A phenylalanine in one loop of the target lay against side chains from two helices of the starting binder. The target was the mRNA transport regulator MTR2 from Pichia, possibly a single domain of it, and the binder was a largely helical miniprotein of 90 residues. All structures and binding outcomes here were computed, not measured.

Target sequence: MNGFQIAGQSQPNGFQNRDNSATVENYLTKLLESLDEPISNQQAIMKILPQLHQNPRIIINGNPFGSREQFQQLWARLPLSNHQITSCDVHFIPTNNTNNPSDGQYIVSAHLKVRFDESGKNKIGETASFNNTTTSSTRNIWSHWFGVSLSLVADSTIISNSNTEAISIWDYRFTENPISSVFKVN

Starting binder: EHRLRATKEELLRVAEVLEEYADLLDRLFRGEISPEEFVREDERLRREFREALAGMPEDDKEFFVRIMFYYAIMSRALRRKAEELRAQLA

Predicted complex (target, then binder):
Amino acid sequence: MNGFQIAGQSQPNGFQNRDNSATVENYLTKLLESLDEPISNQQAIMKILPQLHQNPRIIINGNPFGSREQFQQLWARLPLSNHQITSCDVHFIPTNNTNNPSDGQYIVSAHLKVRFDESGKNKIGETASFNNTTTSSTRNIWSHWFGVSLSLVADSTIISNSNTEAISIWDYRFTENPISSVFKVN
Amino acid sequence: EHRLRATKEELLRVAEVLEEYADLLDRLFRGEISPEEFVREDERLRREFREALAGMPEDDKEFFVRIMFYYAIMSRALRRKAEELRAQLA
């Protein structure tokens, strides 16, 4: 019999970590909504993931990405997206600040799924420009789901203010090829 | 699995555009392109893409539009699709 407490797994203080974990998961939902919501104009492009630091480390499919602004420009030209969280793990790394033990960073590792609107319009409502013809429909025509692996690092300030530019690392990866991308030449 | 009916010439032109778009993404990833230049090149390549699809059967056009939407941030995937096209056409 294991006589010492399997401490840290079931101790009551993990209770508080669950509270912060739920808050951080809600924060992640807010981040994904900023990727998913349509935007109306050029000024609104800055609403795409506005919680990024000024000089974040952005990684897309294993490759370092350019600036925050370049990411926002690219994302605005993609079809409208819709994300759902399938799992979310949250880890807290404190600083050595004895005056504020809540100071530190959250490391979030999540599995998501995403689908894209195939109506031919991008996130700002313009023709996606890959089609010769734009549909006039206001309804979304959702693709199948794609798997996504997301990792991020955010300052602990997100607990008190979810609007700060707190995200220093954003690592977003597709985890599988969509089945609809498979082809055979006749 | 989608069965492509477009001609060899049409498929080779699409493969070329997919590779050029992947090259654009790599320049963006490396920070080698301004936001203004990226927008111009993106618009040019989207136009070339539409032209490459123009004579294809409708279901082939829809297939390649989906490929471009799905992989618009995935330069390696776009290159792989171009390689797959060329390999099957060889």

That phenylalanine was the target's Phe130. The binder also reached the target helix bearing Leu74 and Arg77, and the strand running from Phe183 to Val185. Each trial made one or two replacements in the parent, meaning the best design up to that point, and was compared with it.

## Trial 1: p.Met74Asp

The replacement p.Met74Asp put a short, charged side chain in the loop between the binder's third and fourth helices, where methionine had rested against the target's Phe174. Predicted affinity increased, and this design became the parent.

Asp74 only grazed the target's Asn61. Elsewhere, the binder's Leu25 gained contact with the target's Leu74, and its Phe29 formed a backbone hydrogen bond with the target's Gly66. Aspartate often suits turns, so it may have helped by settling the loop, though its own contacts did not explain the gain.

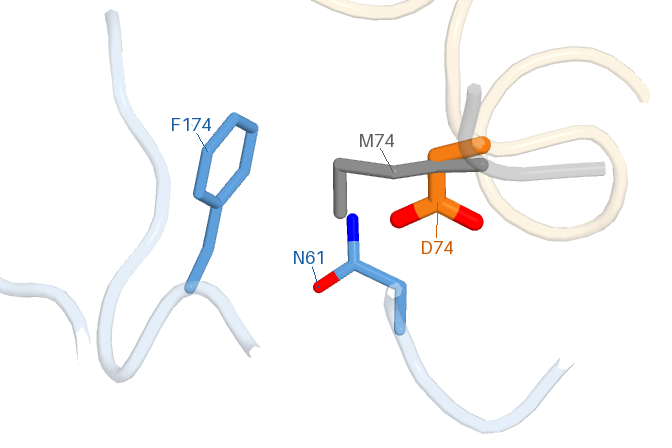
The p.Met74Asp site, with the old side chain in gray, the new one in orange, and the target's Asn61 and Phe174 in blue. These views use one predicted model apiece and draw its polar contacts as dashes; the text counts only contacts that most of the models share.

## Trial 2: p.Phe29Tyr and p.Phe49Arg

Two binder phenylalanines changed together, through p.Phe29Tyr and p.Phe49Arg. In the first helix, Phe29 had lain against the target's Asn63 and Phe65 and bonded to the Gly66 backbone, while Phe49 in the second helix had touched the target's Phe130. The pair decreased predicted affinity and was dropped.

Tyr29 added contact with the target's Pro64 but lost the backbone bond. Arg49 still reached Phe130, but the binder's neighboring Arg50 no longer did. A charged side chain may have suited that aromatic patch poorly, although either replacement could have been responsible.

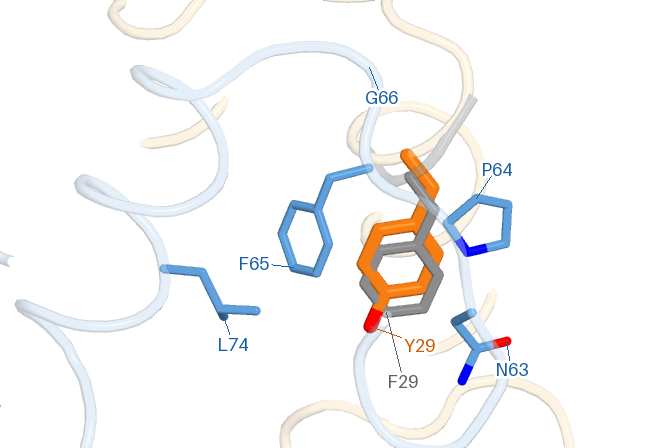
The p.Phe29Tyr site with the target's Asn63, Pro64, Phe65 and Gly66.

## Trial 3: p.Tyr21Trp

In the binder's first helix, p.Tyr21Trp enlarged an aromatic residue that touched the target's Phe130. The result was a decrease in predicted affinity, so tyrosine stayed.

Trp21 kept that contact, and the binder's Val65 and Phe69 now met Phe130 too. However, the target's Glu118 lost its salt bridge with the binder's Arg66 and its hydrogen bond with the binder's Tyr70. The larger ring may have shifted the third helix at the expense of these polar links.

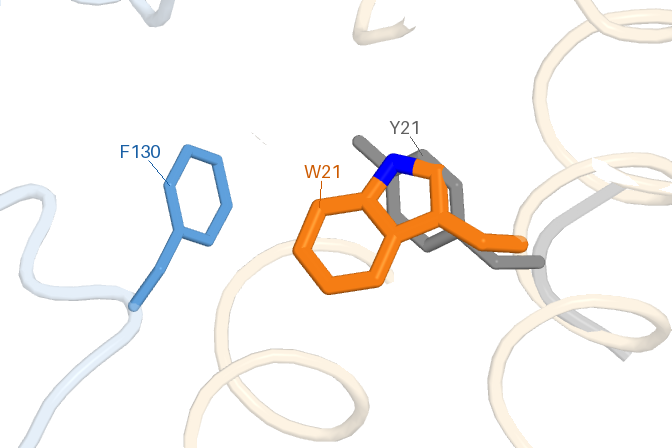
The p.Tyr21Trp site with the target's Phe130.

## Trial 4: p.Glu1Asn and p.Asp74Leu

This trial combined p.Glu1Asn with p.Asp74Leu. The binder's terminal Glu1 had lain along the target's Val182, Phe183 and Lys184, and its loop residue Asp74 had just brushed the target's Asn61. Predicted affinity decreased sharply, and neither replacement was kept.

Asn1 retained only a faint contact with Val182. Leu74 settled against Asn61, but the binder's Arg66 lost its salt bridge with the target's Glu118. Shortening the terminal side chain and restoring a hydrophobic residue to the loop were both plausible causes, and the trial could not separate them.

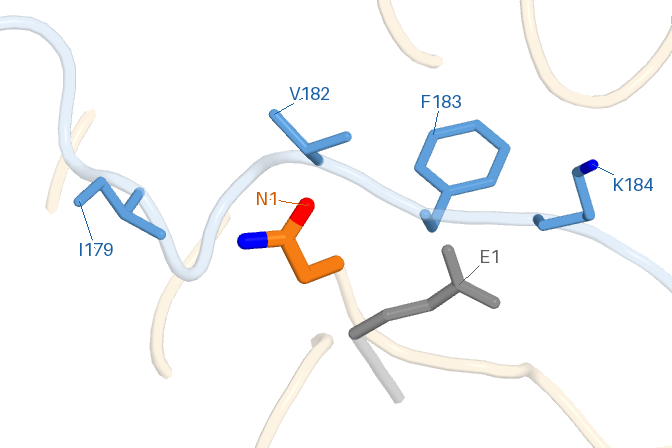
The p.Glu1Asn site with the target's Val182, Phe183 and Lys184.

## Trial 5: p.Leu4His

The replacement p.Leu4His fell in the binder's short strand. Leucine there had covered the target's Phe183 and Val185 while its backbone paired with Lys184 and Asn186. With histidine, predicted affinity decreased, and the parent was retained.

His4 made no stable contact with the target, and the binder's His2 also lost its backbone bond to Lys184. The strand pairing probably depended on a nonpolar side chain holding it against the target's hydrophobic residues.

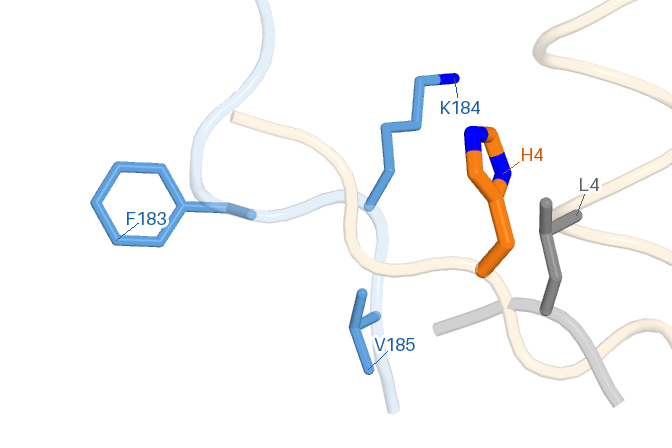
The p.Leu4His site with the target's Phe183, Lys184 and Val185.

## Trial 6: p.Phe69Trp

A larger ring entered the binder's third helix with p.Phe69Trp. Phenylalanine had contacted the target's Pro79, Phe116, Asp117 and Glu118. Predicted affinity was essentially unchanged, and the replacement was not carried forward.

Trp69 stayed on Pro79 but exchanged its other partners for the target's Lys121 and Phe130. The position seemed to have room for extra bulk without rewarding it.

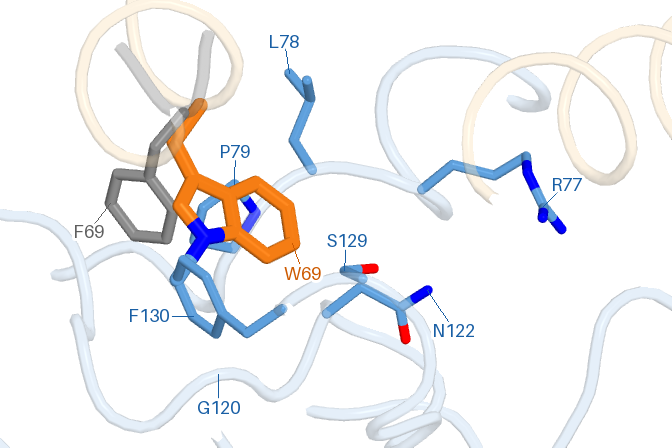
The p.Phe69Trp site with nearby target residues, including Pro79 and Phe130.

## Trial 7: p.Asp42Tyr and p.Ile73Asn

Here p.Asp42Tyr accompanied p.Ile73Asn. Asp42, in the binder's second helix, had formed a salt bridge with the target's Arg77. Ile73, in the loop after the third helix, had nestled among the target's Ile60, Leu74, Leu78 and Phe174. A large decrease in predicted affinity followed, and the design was set aside.

The complex could not be modelled with confidence, so no new contacts could be assigned. Removing a charge partner or placing an amide in a hydrophobic pocket could each have been costly, but neither was tested alone.

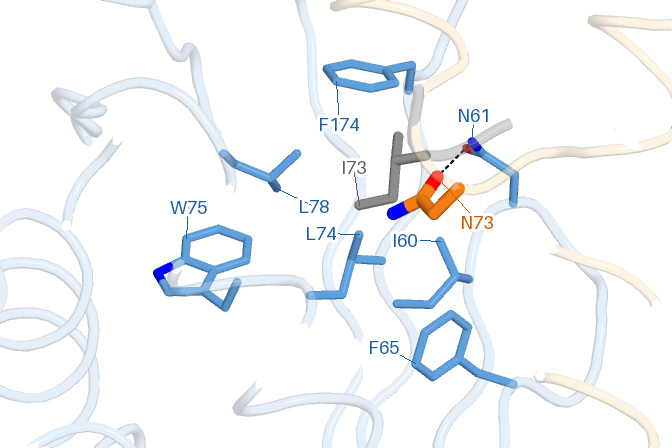
The p.Ile73Asn site with the target's Ile60, Leu74, Leu78 and Phe174.

## Trial 8: p.Phe69Leu and p.Tyr70Trp

Adjacent residues of the binder's third helix received p.Phe69Leu and p.Tyr70Trp. Phe69 had touched the target's Pro79 and Phe116 through Glu118. Tyr70 had hydrogen-bonded to the target's Glu118 and Ser143 and lain against Phe146, Pro178 and Ile179. The pair left predicted affinity about where it was, and the parent stood.

Leu69 touched Pro79 and Glu118, while Trp70 kept Phe146 and Pro178 without the hydrogen bonds. Those bonds may have been dispensable, or their loss may have been offset, for example by a new one between the binder's Asp74 and the target's Asn61.

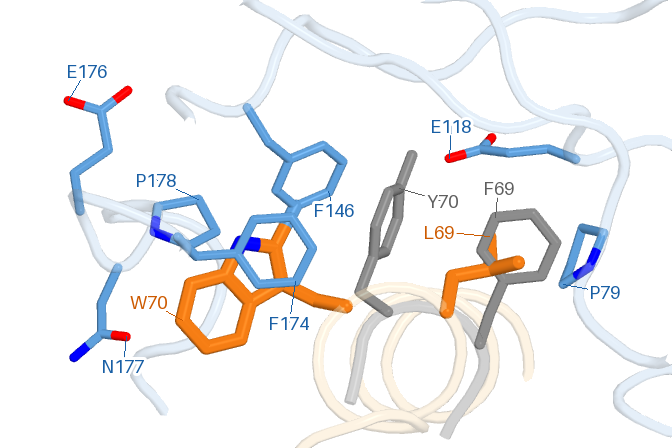
The p.Tyr70Trp and p.Phe69Leu sites with the target's Pro79, Glu118, Phe146 and Pro178.

## Trial 9: p.Leu11Ala

With p.Leu11Ala, a first-helix side chain that had touched the target's Val185 was trimmed to a methyl group. This decreased predicted affinity, so leucine remained.

Ala11 had no lasting contact with the target, and the binder's Arg66 and Tyr70 lost contact with the target's Ile179. Alanine was probably too short to cover Val185, and it may also have loosened the binder's own packing.

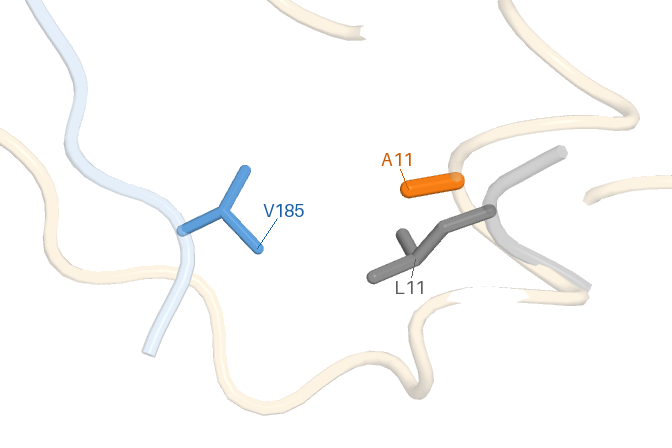
The p.Leu11Ala site with the target's Val185.

## Trial 10: p.Arg46Tyr and p.Val65Tyr

Tyrosines were introduced by p.Arg46Tyr and p.Val65Tyr. From the binder's second helix, Arg46 had hydrogen-bonded to the backbone of the target's Arg77 and Ala128 and rested on Phe130. Val65, in the third helix, had touched the target's Asn131. Predicted affinity decreased steeply, and both were discarded.

Tyr46 merely skimmed the target's Thr127 and Ala128, Tyr65 found no consistent partner, and the binder's Arg50 lost Phe130 and Asn131. Tyrosine probably could not reproduce arginine's bridging of backbone carbonyls, though crowding at position 65 might equally have displaced the target loop.

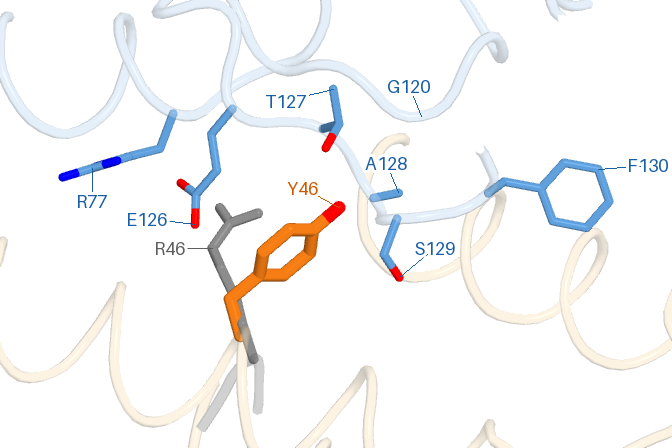
The p.Arg46Tyr site with the target's Arg77, Thr127, Ala128 and Phe130.

## Trial 11: p.Glu43Arg

The replacement p.Glu43Arg reversed a charge in the binder's second helix, where glutamate had formed a salt bridge with the target's Arg77. An increase in predicted affinity made this design the new parent.

Arg43 paired with the target's Glu126, despite lying near the like charge of Arg77. The binder's Phe38 and Val39 also gained contact with Arg77. Since the binder's Asp42 already offered that arginine a partner, position 43 was probably more useful engaging a separate charge.

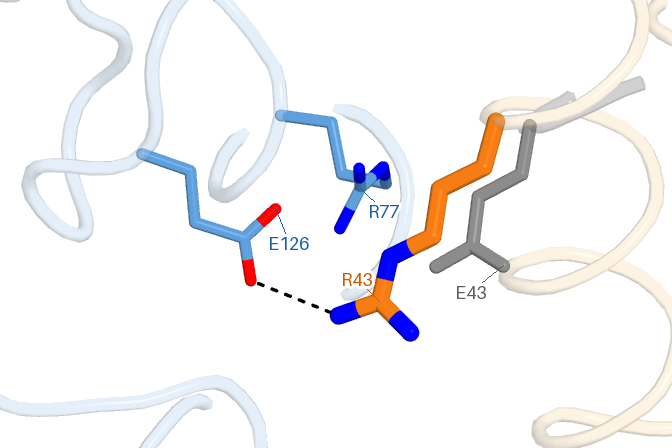
The p.Glu43Arg site with the target's Arg77 and Glu126.

## Trial 12: p.Leu85Glu

In the binder's fourth helix, p.Leu85Glu placed a carboxylate where leucine had lain against the target's Phe183. Predicted affinity decreased by a wide margin, and the replacement was rejected.

Glu85 held no steady contact. The binder's Leu4 also lost Phe183, and its His2 lost the backbone bonds to the target's Val182 and Lys184. As in trial 5, a polar residue beside Phe183 seemed to undermine both the hydrophobic cluster and the strand pairing.

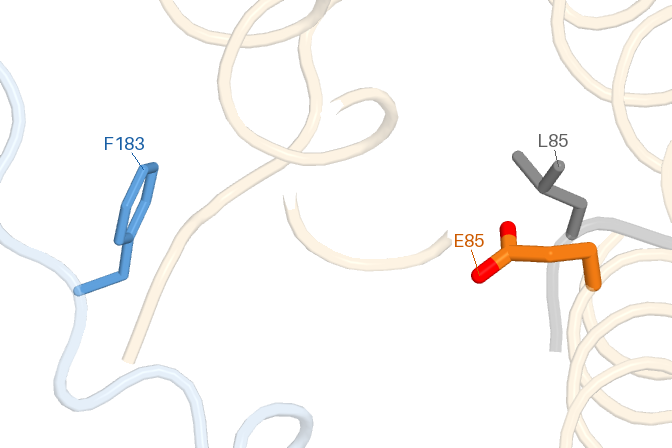
The p.Leu85Glu site with the target's Phe183.

## Trial 13: p.Leu28His

Near the end of the binder's first helix, p.Leu28His changed a residue that had touched the target's Gln70 and Leu74. The parent was kept, because predicted affinity decreased.

His28 hydrogen-bonded with Gln70 and touched the target's Gln73, but no longer met Leu74. The binder's Phe38 and Val39 also lost the target's Arg77. The new hydrogen bonding apparently did not repay the lost nonpolar contact.

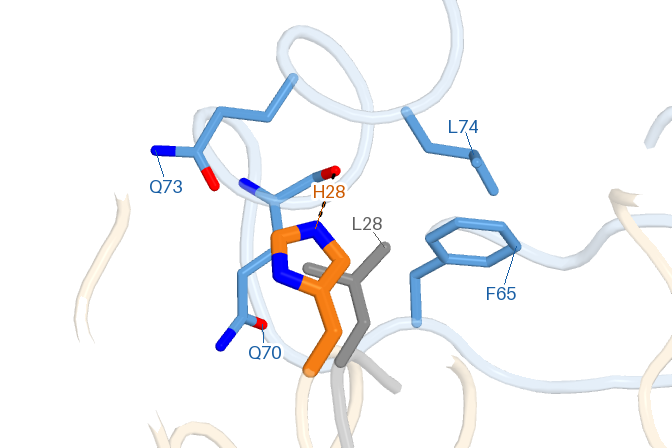
The p.Leu28His site with the target's Gln70, Gln73 and Leu74.

## Trial 14: p.Phe69Ile and p.Ser75Tyr

This trial paired p.Phe69Ile in the binder's third helix with p.Ser75Tyr at the start of its fourth. Phe69 had contacted the target's Pro79 and Phe116 through Glu118, whereas Ser75 had scarcely reached the target's Asn63. Together they increased predicted affinity, and both passed into the next parent.

Ile69 touched only Pro79, and the binder's Tyr70 gained the target's Phe116. Tyr75 lay against Asn63. The smaller residue may have made room for its neighbor, and the new ring may have covered more of the target loop, but the gain could be credited only to the pair.

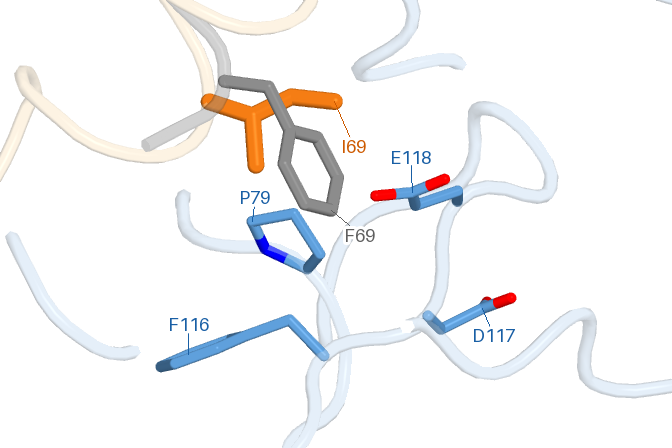
The p.Phe69Ile site with the target's Pro79, Phe116, Asp117 and Glu118.

## Trial 15: p.Leu53Trp and p.Ala72Ile

Both p.Leu53Trp and p.Ala72Ile added bulk. Leu53, in the binder's second helix, had made no regular target contact, and Ala72, in the third, had lightly touched the target's Leu74 and Leu78. Predicted affinity decreased, so neither was adopted.

Trp53 lay on the target's Phe130 and hydrogen-bonded to its backbone, while Ile72 pressed against both leucines. The binder's Phe38 lost the target's Arg77. These contacts did not readily explain the decrease, though crowding was possible.

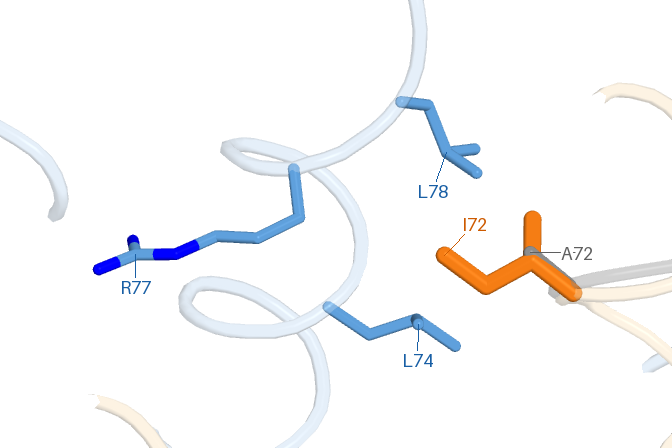
The p.Ala72Ile site with the target's Leu74, Arg77 and Leu78.

## What the predictions favored

The best design came from trial 14 and carried p.Glu43Arg, p.Phe69Ile, p.Met74Asp and p.Ser75Tyr. Its predicted affinity was far above that of the starting binder, and its interface was modelled with confidence.

Final binder: EHRLRATKEELLRVAEVLEEYADLLDRLFRGEISPEEFVREDRRLRREFREALAGMPEDDKEFFVRIMIYYAIDYRALRRKAEELRAQLA

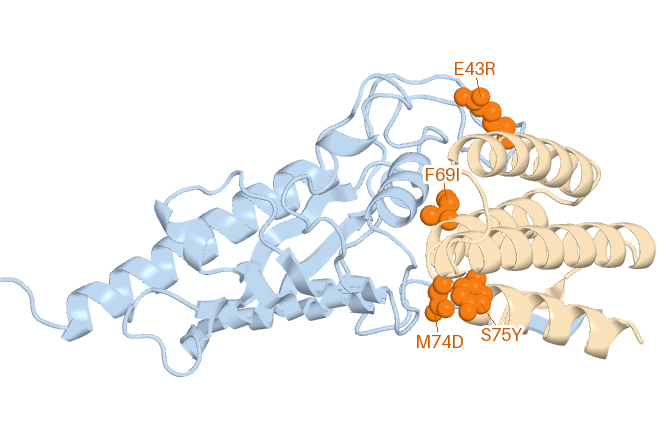
The final complex, with the target in pale blue, the binder in pale orange, and side chains that differ from the start as orange spheres.

The predictions most clearly favored leucines at binder positions 4, 11 and 85, covering the target's Phe183 and Val185 beside the paired strands. They also favored Leu28 against the target's Leu74, Tyr21 over tryptophan near Phe130, aspartate over methionine at binder position 74, and Arg43 facing the target's Glu126.

Evidence from paired replacements was less certain. It supported keeping the binder's Ile73 in the hydrophobic pocket, Asp42 opposite the target's Arg77, and Arg46 and Phe49 beside Phe130. Binder position 69 accepted varied hydrophobic side chains against the target's Pro79, with isoleucine doing best in company with Tyr75.

The predictions argued against polar or shortened side chains on the hydrophobic patches, and against adding bulk around the target's Phe130 merely to gain contact.